# Reshaping an antibody against a thioredoxin family protein

The target was a thioredoxin family protein from unclassified Deltaproteobacteria.

Target sequence (residues unprefixed below): MNLRQESVLFFLTRAGCCLCDEALAFVEPMAGVRGLSVELVDVDSDRALKREYGLRIPVVLLNGEVVGEGRIDREEFSRCLTAATFRRL

Starting antibody Fv (heavy chain H: and light chain L:, each numbered sequentially): VH: EVQLVESGGGLVQPGRSLRLSCTTSGFNTKNYTSSWFRQAPGKGLEWVGFIKSKADGYTAEYAAFVKGRFTISRDDSRSIAYLQMTSLKPEDTAVYYCSRSPQGLKRLYYWGQGTLVTVSS VL: DILMTQTPLSLSVTPGQPASISCKSSQSLLNSYGNTLLYWYLQKPGQSPQLLIYEVSKRRSGVPERFSGSGSGTDFTLKIRRVEAEDVGVYYCMQGLQDSYTFGQGTKVEIK

The predicted pose of the binder on its target:
């Protein structure tokens, strides 16, 4: 198999984060229909991640940019993903 | 599409210097660790060093065999990472790869195609 | 540095048959957050390495289900349930517990 170096959407989360679980429920399918890979990241898995993102979760990163965090609005996130994928990154 | 492209490799004599560049396109590099690896002909992968993101103060670490001879730096405004090699030895002959991963993740998702450095008289 | 030891160093497999690769580390790869930082990469002939498995058993998106990782502590295994022609190359385990990443020696997988 050959894995293309496509844009990866990183979903930063933590075990037991109900807000994160709610956001993932729509983030994952929205990314899927746009051909984006979604990778879950446990912010507690590393000191730097916990320091930078631990109080901000859920955090969604696409191509190094934060495209959603905290209480993510479903409609706003959809527009943001459409704009980001339209730029042909 | 994310692309990493190494450049600057070539044939050099022992004791000389060479600067490798890794140019990244398709994403913002600010929150990524930039790592260098190498692979001698017919051999396995070997970590050379990395430079962390701005959030971690651009700290760098190097493998024991290259510490003192190589320096890693980065310019996020140009999305370029550098490997400055000095006092090159024949043992440094290898394909050099750059890789990037989100700070703290240690998942090496993005790799360049490699650039060959040959150190020979 | 943490030493990573792979066995075997070479495999010749009939298409459709299983393959199994062992990786042992000189110390536990469990971090203080309860995660085990063991990774598997594949380097196909003439290509750069590519990540297959992270944190022992988690497949990178797009990696086929025939690839599975397992293990704990210091003993880890990558399995390919039914080897296909596209699976040829050199497989490396890597530890990410320390900032000084280290790789196993590599296991070359060939189709017989």
């Amino acid at each position: 198999m050959n894995l293309r170096q496509e844009s990866v959407l990183f979903f930063l989360t933590r075990a037991g984060c109900c807000l994160c679980d709610e956001a993932l429920a729509f983030v994952e399918p929205m990314a899927g229909v746009r051909g984006l890979s979604v990778e879950l990241v446990d912010v507690d898995s590393d000191r730097a991640l916990k320091r930078e993102y631990g109080l901000r979760i859920p955090v969604v990163l696409l191509n190094g940019e934060v495209v959603g965090e905290g209480r993510i609005d479903r409609e706003e996130f959809s527009r943001c993903l459409t704009a980001a994928t339209f730029r042909r990154l | 599409e994310v692309q990493l492209v190494e450049s600057g490799g070539g044939l050099v004599q022992p004791g000389r210097s060479l600067r490798l560049s890794c140019t990244t396109s398709g994403f913002n590099t600010k929150n990524y660790t930039s790592s260098w690896f190498r692979q001698a002909p017919g051999k396995g992968l070997e970590w050379v060093g990395f430079i962390k993101s701005k959030a971690d103060g651009y700290t760098a670490e190097y493998a024991a065999f290259v510490k003192g001879r190589f320096t890693i730096s980065r310019d996020d405004s140009r999305s370029i990472a550098y490997l400055q090699m000095t006092s090159l030895k024949p043992e440094d002959t290898a394909v050099y790869y750059c890789s990037r991963s989100p700070q703290g993740l240690k998942r090496l998702y993005y790799w360049g195609q490699g650039t060959l450095v040959t150190v020979s008289s | 540095d943490i030493l990573m030891t792979q066995t075997p160093l070479s495999l010749s497999v009939t298409p459709g048959q299983p393959a199994s690769i062992s990786c042992k580390s000189s110390q536990s790869l469990l971090n203080s957050y309860g995660n085990t930082l063991l990774y598997w990469y594949l380097q196909k002939p003439g290509q750069s390495p590519q990540l297959l498995i992270y944190e022992v058993s988690k497949r990178r998106s797009g990696v086929p289900e025939r690839f599975s990782g397992s293990g704990s502590g210091t003993d880890f295994t990558l399995k390919i349930r039914r080897v296909e022609a596209e699976d040829v190359g050199v497989y490396y385990c890597m530890q990410g517990l320390q900032d000084s990443y280290t790789f196993g020696q590599g296991t070359k997988v060939e189709i017989k």

Every structure and binding verdict here was computed, not measured.

## 1. H:Asn31Thr + H:Pro102Leu + L:Leu37Gln

H:Asn31 hydrogen-bonded to the backbone of Gly64, H:Pro102 rested on Phe10, and L:Leu37 had no lasting contact. Predicted affinity increased, making this variant the baseline.

H:Leu102 reached Leu61 as well as Phe10, while H:Thr31 gave up the hydrogen bond and L:Gln37 stayed clear. Fuller coverage of those hydrophobic strand residues may have helped, though no swap was tested alone.

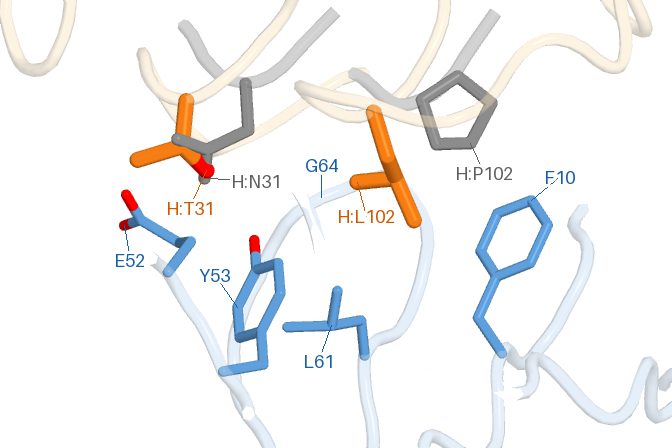
H:Pro102Leu and H:Asn31Thr near Phe10, Leu61 and Gly64, with old side chains gray, new ones orange and target residues blue. In every panel, a dashed line is a polar contact in that particular model; only those that persist from model to model count as bonds in the text.

## 2. H:Gly104Val + L:Glu55Gly

H:Gly104 grazed Asp46, Ala48 and Leu49, and L:Glu55 brushed Ser45. The variant underperformed badly in silico and was dropped.

No reliable complex emerged. Glycine permits backbone turns that valine resists, so the H:104 swap may have distorted the CDR-H3 loop.

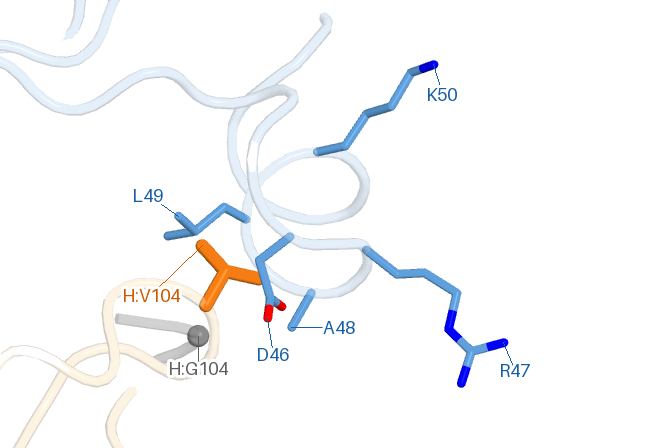
H:Gly104Val overlaid on the earlier pose, near Asp46, Ala48 and Leu49.

## 3. H:Gly26Ser + H:Phe27Tyr + H:Gln103Arg

H:Gly26 skimmed Asn63, H:Phe27 lay against Asn63 and Gly64, and H:Gln103 lightly touched Ala48 and Leu49. Predicted affinity held level, so the baseline stayed.

H:Arg103 formed a salt bridge with Glu52 and H:Ser26 a backbone hydrogen bond to Asn63, while H:Tyr27 lost Gly64. The new polar bonds may only have repaid the cost of displacing water.

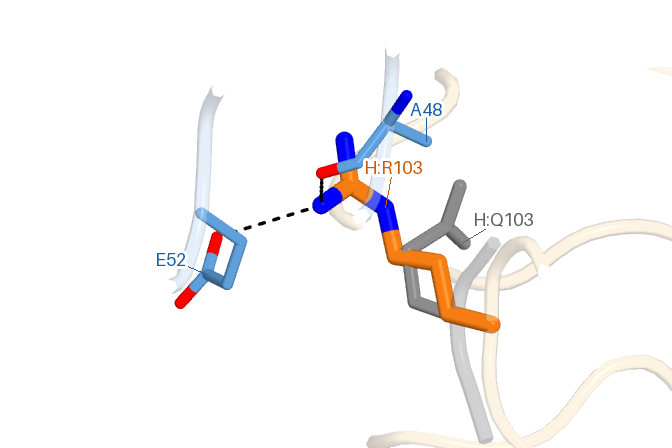
H:Gln103Arg with Ala48 and Glu52.

## 4. H:Gly26His + H:Leu105Asn + H:Tyr109Phe

H:Gly26 bordered Asn63 and H:Leu105 leaned on Phe10. H:Tyr109 contacted Phe10 and hydrogen-bonded to Glu39. The variant was predicted to bind about equally well and was not kept.

H:Phe109 lost the hydrogen bond but added Val8, while H:His26 and H:Asn105 made only glancing contact. Extra packing, including H:Leu102 on Val41, perhaps offset the losses.

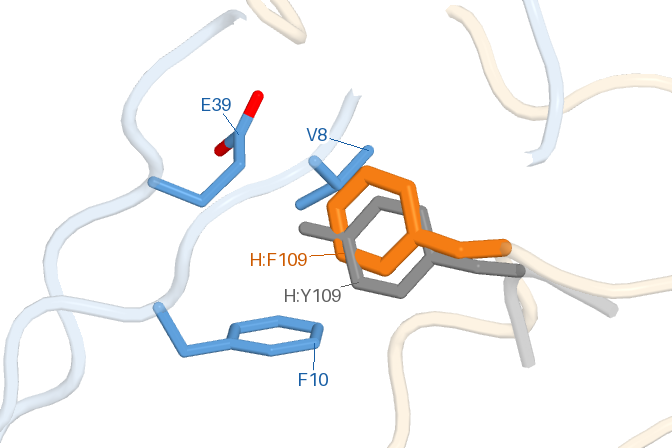
H:Tyr109Phe with Val8, Phe10 and Glu39.

## 5. H:Asn28Tyr + H:Asp56Ser + L:Tyr33His

H:Asn28 hydrogen-bonded to Glu65 and, backbone to backbone, to Asn63. H:Asp56 grazed Arg51, and L:Tyr33 covered Ser45, Asp46 and Arg47. In silico performance was essentially unchanged, as was the baseline.

H:Tyr28 kept the backbone bond and still lay against Glu65, possibly compensating for the lost side-chain bond. L:His33 retained Ser45, and H:Ser56 brushed Ala48.

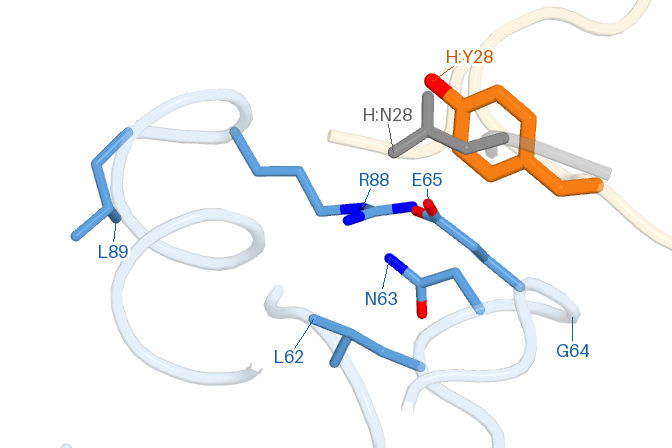
H:Asn28Tyr near Asn63, Gly64 and Glu65.

## 6. H:Leu102Tyr + H:Tyr109Asn + L:Tyr33Lys

H:Leu102 sat on Phe10 and Leu61, H:Tyr109 on Phe10 and Glu39, and L:Tyr33 along Ser45 to Arg47. Predicted affinity decreased sharply, and the swaps were discarded.

The binding pose became uncertain. Tyrosine may have been too bulky at H:102, just as rings were removed from the other two sites.

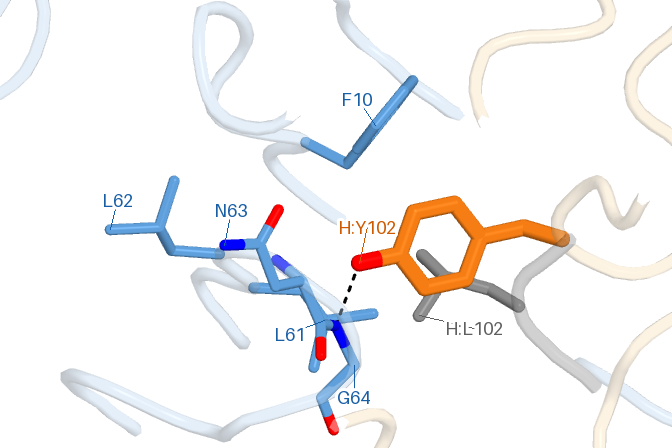
H:Leu102Tyr near Phe10 and Leu61.

## 7. H:Gly104Lys + H:Tyr110Arg

H:Gly104 lay near Asp46, Ala48 and Leu49, while H:Tyr110 hydrogen-bonded to Asn63. This pair was predicted to bind far worse and was rejected.

Without a trustworthy pose, the cause remained open. Losing the flexible glycine or the tyrosine's hydrogen bond could each have mattered.

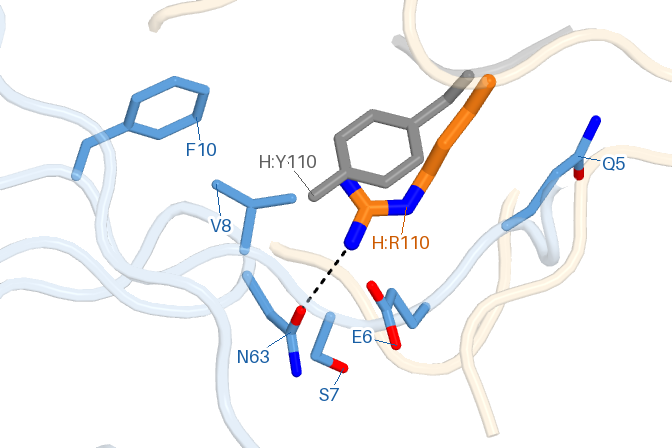
H:Tyr110Arg near Gln5, Glu6 and Asn63.

## 8. H:Gly104Arg + H:Tyr110Thr + L:Tyr33Pro

The same two heavy-chain residues changed, along with L:Tyr33, which lined Ser45 to Arg47. The variant underperformed the baseline in silico and was set aside.

H:Arg104 made a backbone hydrogen bond to Asp46 but put positive charge beside Arg47. H:Thr110 lost Asn63, and L:Pro33 only skimmed the target. Repulsion and thinner contact probably outweighed the new bond.

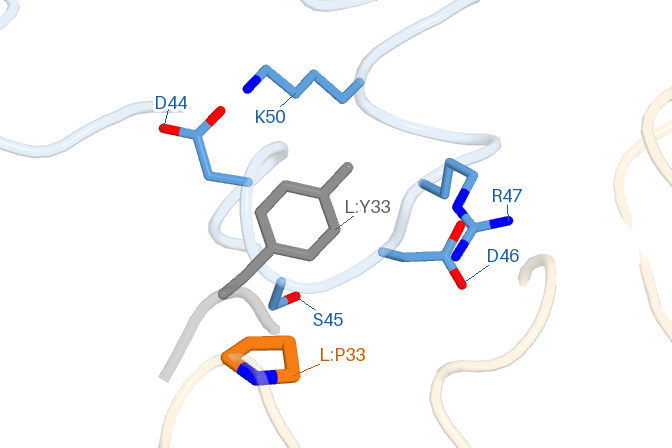
L:Tyr33Pro near Ser45, Asp46 and Arg47.

## 9. H:Gly57Ser + H:Ser101Glu + H:Tyr109Lys

Of these, only H:Tyr109 engaged the target, at Phe10 and Glu39. The variant outperformed the baseline in silico and replaced it.

H:Lys109 formed a salt bridge with Glu39, its long side chain also touching Val8. H:Ser57 and H:Glu101 made no persistent contact. Charge pairing was the likeliest benefit, although indirect effects were possible.

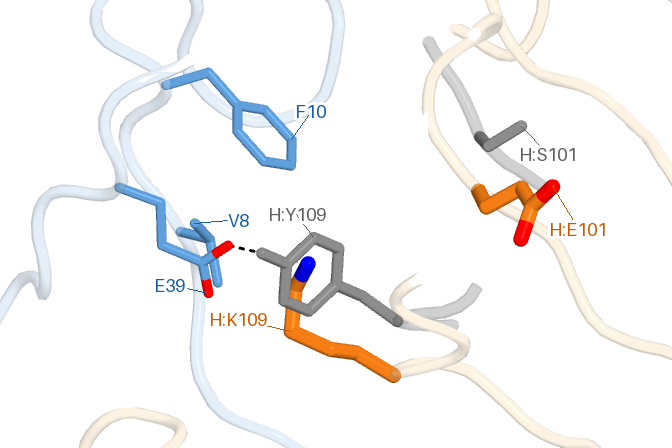
H:Tyr109Lys and H:Ser101Glu with Val8, Phe10 and Glu39.

## 10. H:Leu105Pro + H:Tyr110Leu + L:Asn35Leu

H:Leu105 covered Phe10 and Val41, H:Tyr110 now hydrogen-bonded to the Glu6 backbone, and L:Asn35 stood apart. A steep decrease in predicted affinity ruled these swaps out.

No dependable pose was found. Since asparagine had been tolerated at H:105, proline's backbone constraint was a likelier problem there than lost packing. H:Leu110 also lacked tyrosine's hydroxyl.

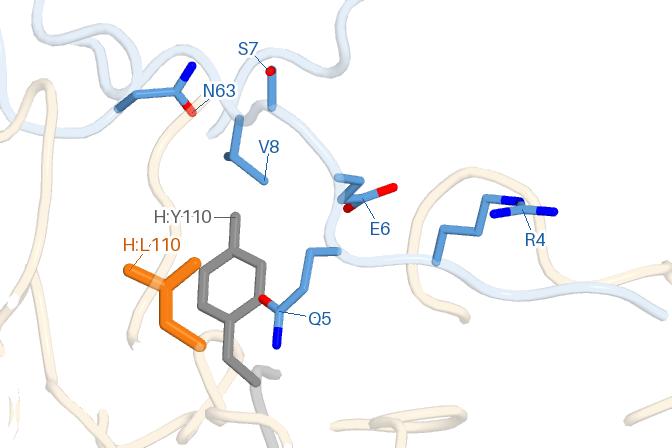
H:Tyr110Leu near Gln5, Glu6 and Asn63.

## 11. H:Asn28Ser + H:Arg107Tyr + L:Tyr33Asn

H:Asn28 engaged Asn63, Gly64 and Glu65, H:Arg107 formed a salt bridge with Glu39, and L:Tyr33 rested on Asp44 and Ser45. The design was predicted to bind worse, so the baseline stood.

H:Ser28 kept only the backbone bond to Asn63, H:Tyr107 offered Glu39 an uncharged hydrogen bond, and L:Asn33 hardly reached Ser45. Any of these reductions could have contributed.

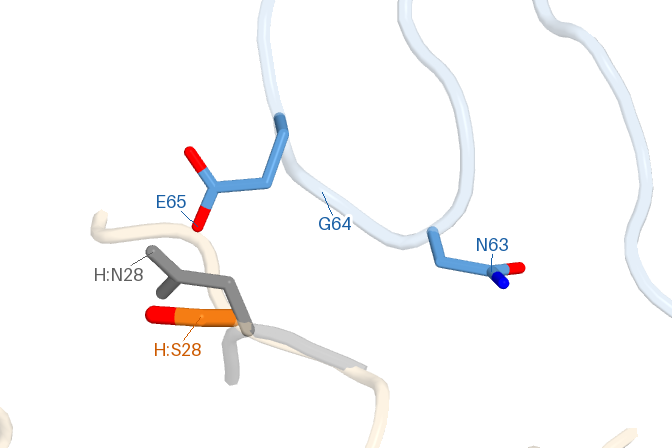
H:Asn28Ser with Asn63, Gly64 and Glu65.

## 12. H:Asn28Gln + H:Arg107Phe + H:Lys109Tyr

H:Asn28 hydrogen-bonded to Glu65, while H:Arg107 and H:Lys109 both paired with Glu39. Predicted affinity decreased, and nothing was carried forward.

H:Gln28 lost Glu65. H:Phe107 lay against Phe10 and Glu39, and H:Tyr109 against Val8. Aromatic packing apparently could not replace the charge pairing, consistent with step 9.

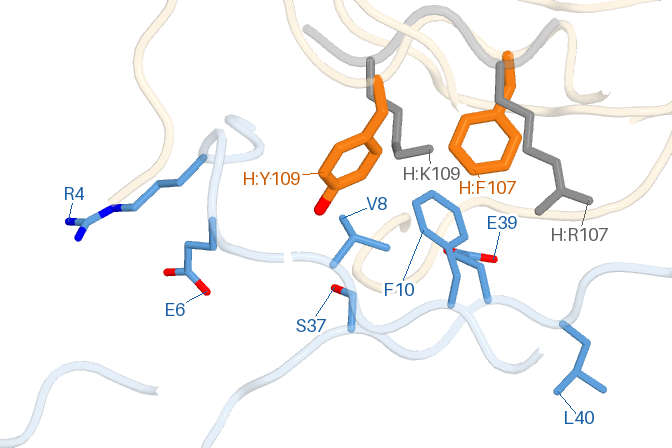
H:Lys109Tyr and H:Arg107Phe near Val8, Phe10 and Glu39.

## 13. H:Leu102Val + H:Tyr110Leu + L:Ser61Arg

H:Leu102 spanned Phe10, Leu49 and Leu61, H:Tyr110 bonded to the Glu6 backbone, and L:Ser61 grazed Leu3 and Ser37. These swaps underperformed in silico and were abandoned.

The shorter H:Val102 kept only Phe10, and H:Leu110 traded its hydrogen bond for contact with Gln5. L:Arg61 bonded to the Leu36 backbone, seemingly too little compensation.

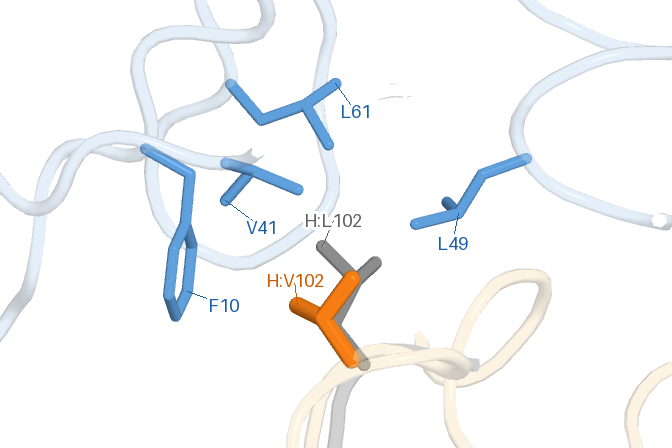
H:Leu102Val with Phe10, Leu49 and Leu61.

## 14. H:Asn28Asp + H:Tyr32Gln + H:Leu102Pro

H:Asn28 bonded to Asn63 and Glu65, H:Tyr32 lay on Gly64, and H:Leu102 filled the hydrophobic patch around Phe10. The variant was predicted to bind much worse and was not adopted.

Its placement was unreliable. Aspartate may have repelled Glu65, while restoring proline presumably undid the packing gained in step 1.

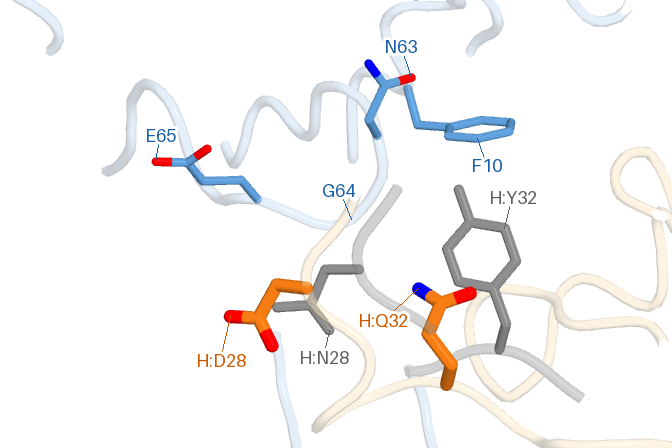
H:Asn28Asp and H:Tyr32Gln near Asn63, Gly64 and Glu65.

## 15. H:Ser34Ala + H:Lys52Arg

Neither old residue had a lasting contact with the target. Predicted affinity increased, and both swaps entered the baseline.

The new residues also stayed clear, so contacts did not explain the gain. They may have influenced the shape of neighboring loops.

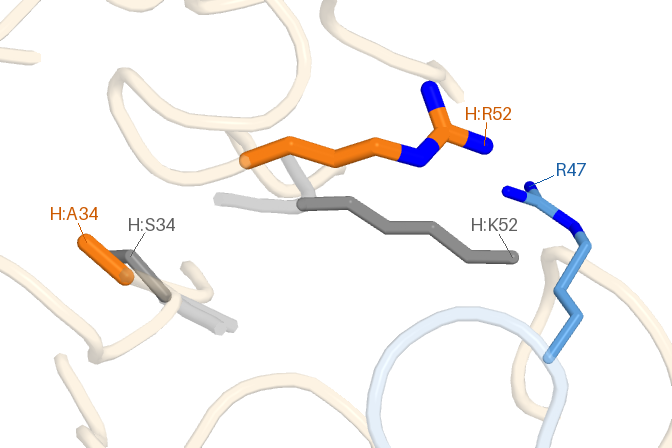
H:Lys52Arg and H:Ser34Ala, shown with Arg47.

## 16. H:Tyr32Gln + H:Glu101Pro + H:Gly104Leu

All three touched lightly: H:Tyr32 at Phe10, Asn63 and Gly64, H:Glu101 at Phe10, and H:Gly104 at Asp46 and Leu49. In silico, the variant underperformed by a wide margin, leaving the baseline intact.

H:Leu104 settled against Ala48, Leu49 and Tyr53, but H:Gln32 and H:Pro101 disengaged and H:Leu102 lost Leu61. Adding proline while removing glycine may have strained CDR-H3 despite the new packing.

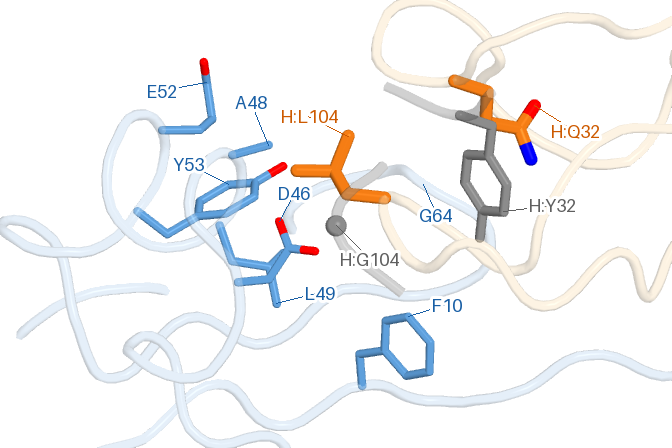
H:Gly104Leu and H:Tyr32Gln near Ala48, Leu49, Tyr53 and Gly64.

## 17. H:Arg52Gly + H:Leu102Asn + L:Tyr33Asn

H:Arg52 had no steady partner, and H:Leu102 covered Phe10, Leu49 and Leu61. L:Tyr33 lined Asp44 to Asp46 and bonded to the Arg47 backbone. Predicted affinity decreased drastically, and the baseline was retained.

No convincing complex formed. A polar amide probably suited the hydrophobic patch poorly, though the other swaps may have shared the blame.

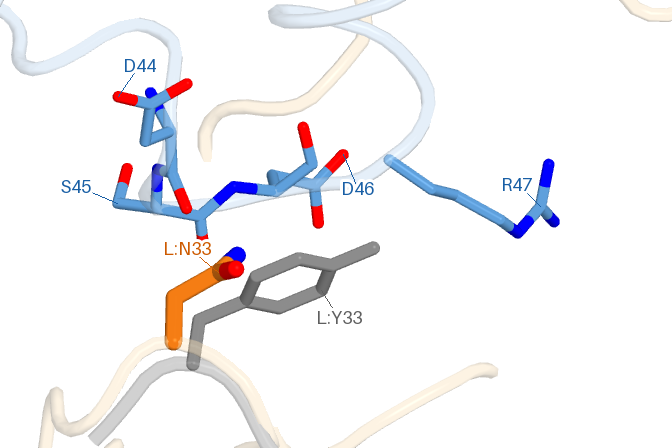
L:Tyr33Asn overlaid on the earlier pose, near Asp44, Ser45, Asp46 and Arg47.

## 18. H:Ser53Ile + H:Gln103Ser + L:Gly96Ala

Only H:Gln103 had a regular contact, with Ala48. The variant was predicted to bind better and became the baseline.

H:Ile53 now met Ala48, while H:Ser103 hydrogen-bonded to Asp46 and touched Leu49. L:Ala96 stayed clear. H:Lys30 gained a salt bridge with Glu52, and H:Thr31 lay against Glu52 and Tyr53. A closer fit to this helix plausibly outweighed lost contacts elsewhere, including Leu61.

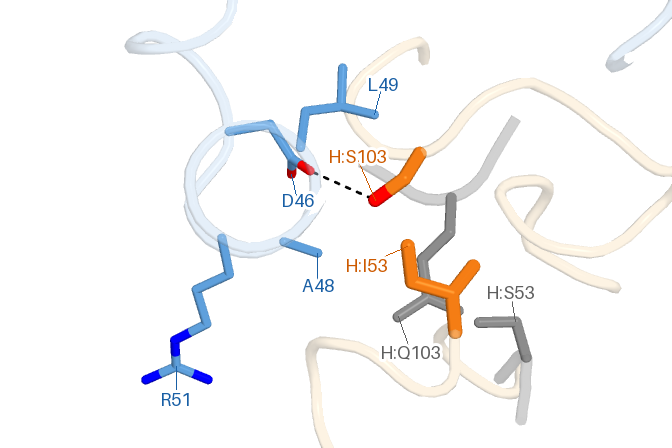
H:Gln103Ser and H:Ser53Ile with Asp46, Ala48 and Leu49.

## The resulting design

The best design combined the swaps from steps 1, 9, 15 and 18. It far outperformed the start in silico, with a confidently modelled interface.

Final sequences: VH: EVQLVESGGGLVQPGRSLRLSCTTSGFNTKTYTASWFRQAPGKGLEWVGFIRIKADSYTAEYAAFVKGRFTISRDDSRSIAYLQMTSLKPEDTAVYYCSRELSGLKRLKYWGQGTLVTVSS VL: DILMTQTPLSLSVTPGQPASISCKSSQSLLNSYGNTQLYWYLQKPGQSPQLLIYEVSKRRSGVPERFSGSGSGTDFTLKIRRVEAEDVGVYYCMQALQDSYTFGQGTKVEIK

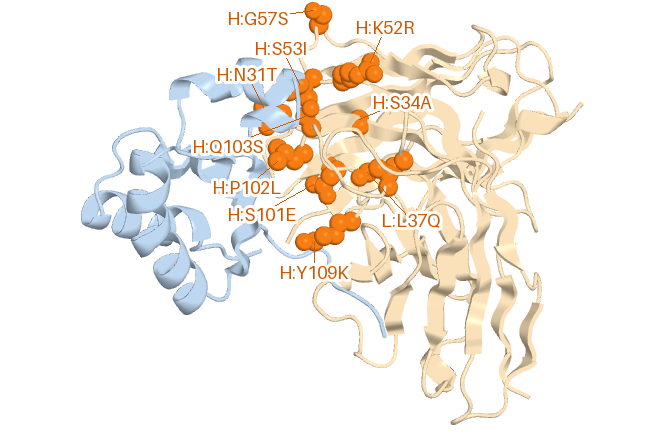
The whole final complex, with the target pale blue, the antibody pale orange and side chains differing from the start as orange spheres.

## What this target wanted

The predictions favored a mid-sized hydrophobic side chain at H:102, where leucine finally covered Phe10, Val41 and Leu49, and positive charges at H:107 and H:109 facing Glu39. Along the helix, the favored design paired hydrophobic H:Ile53 with Ala48, small polar H:Ser103 with Asp46, H:Lys30 with Glu52, and H:Asp56 with Arg47 and Arg51.

H:Asn28 supplied hydrogen bonds to Asn63 and Glu65, though tyrosine was tolerated. Rings were preferred at H:110, beside Gln5 and Glu6, and at L:33, beside Ser45. Light-chain framework residues held Met1 and Leu3, but were never varied.

The predictions disfavored replacing H:Gly104, H:Leu102 or H:Tyr110, introducing proline into CDR-H3, and removing the charges facing Glu39. Because swaps always came in groups, these preferences remained inferences from combinations.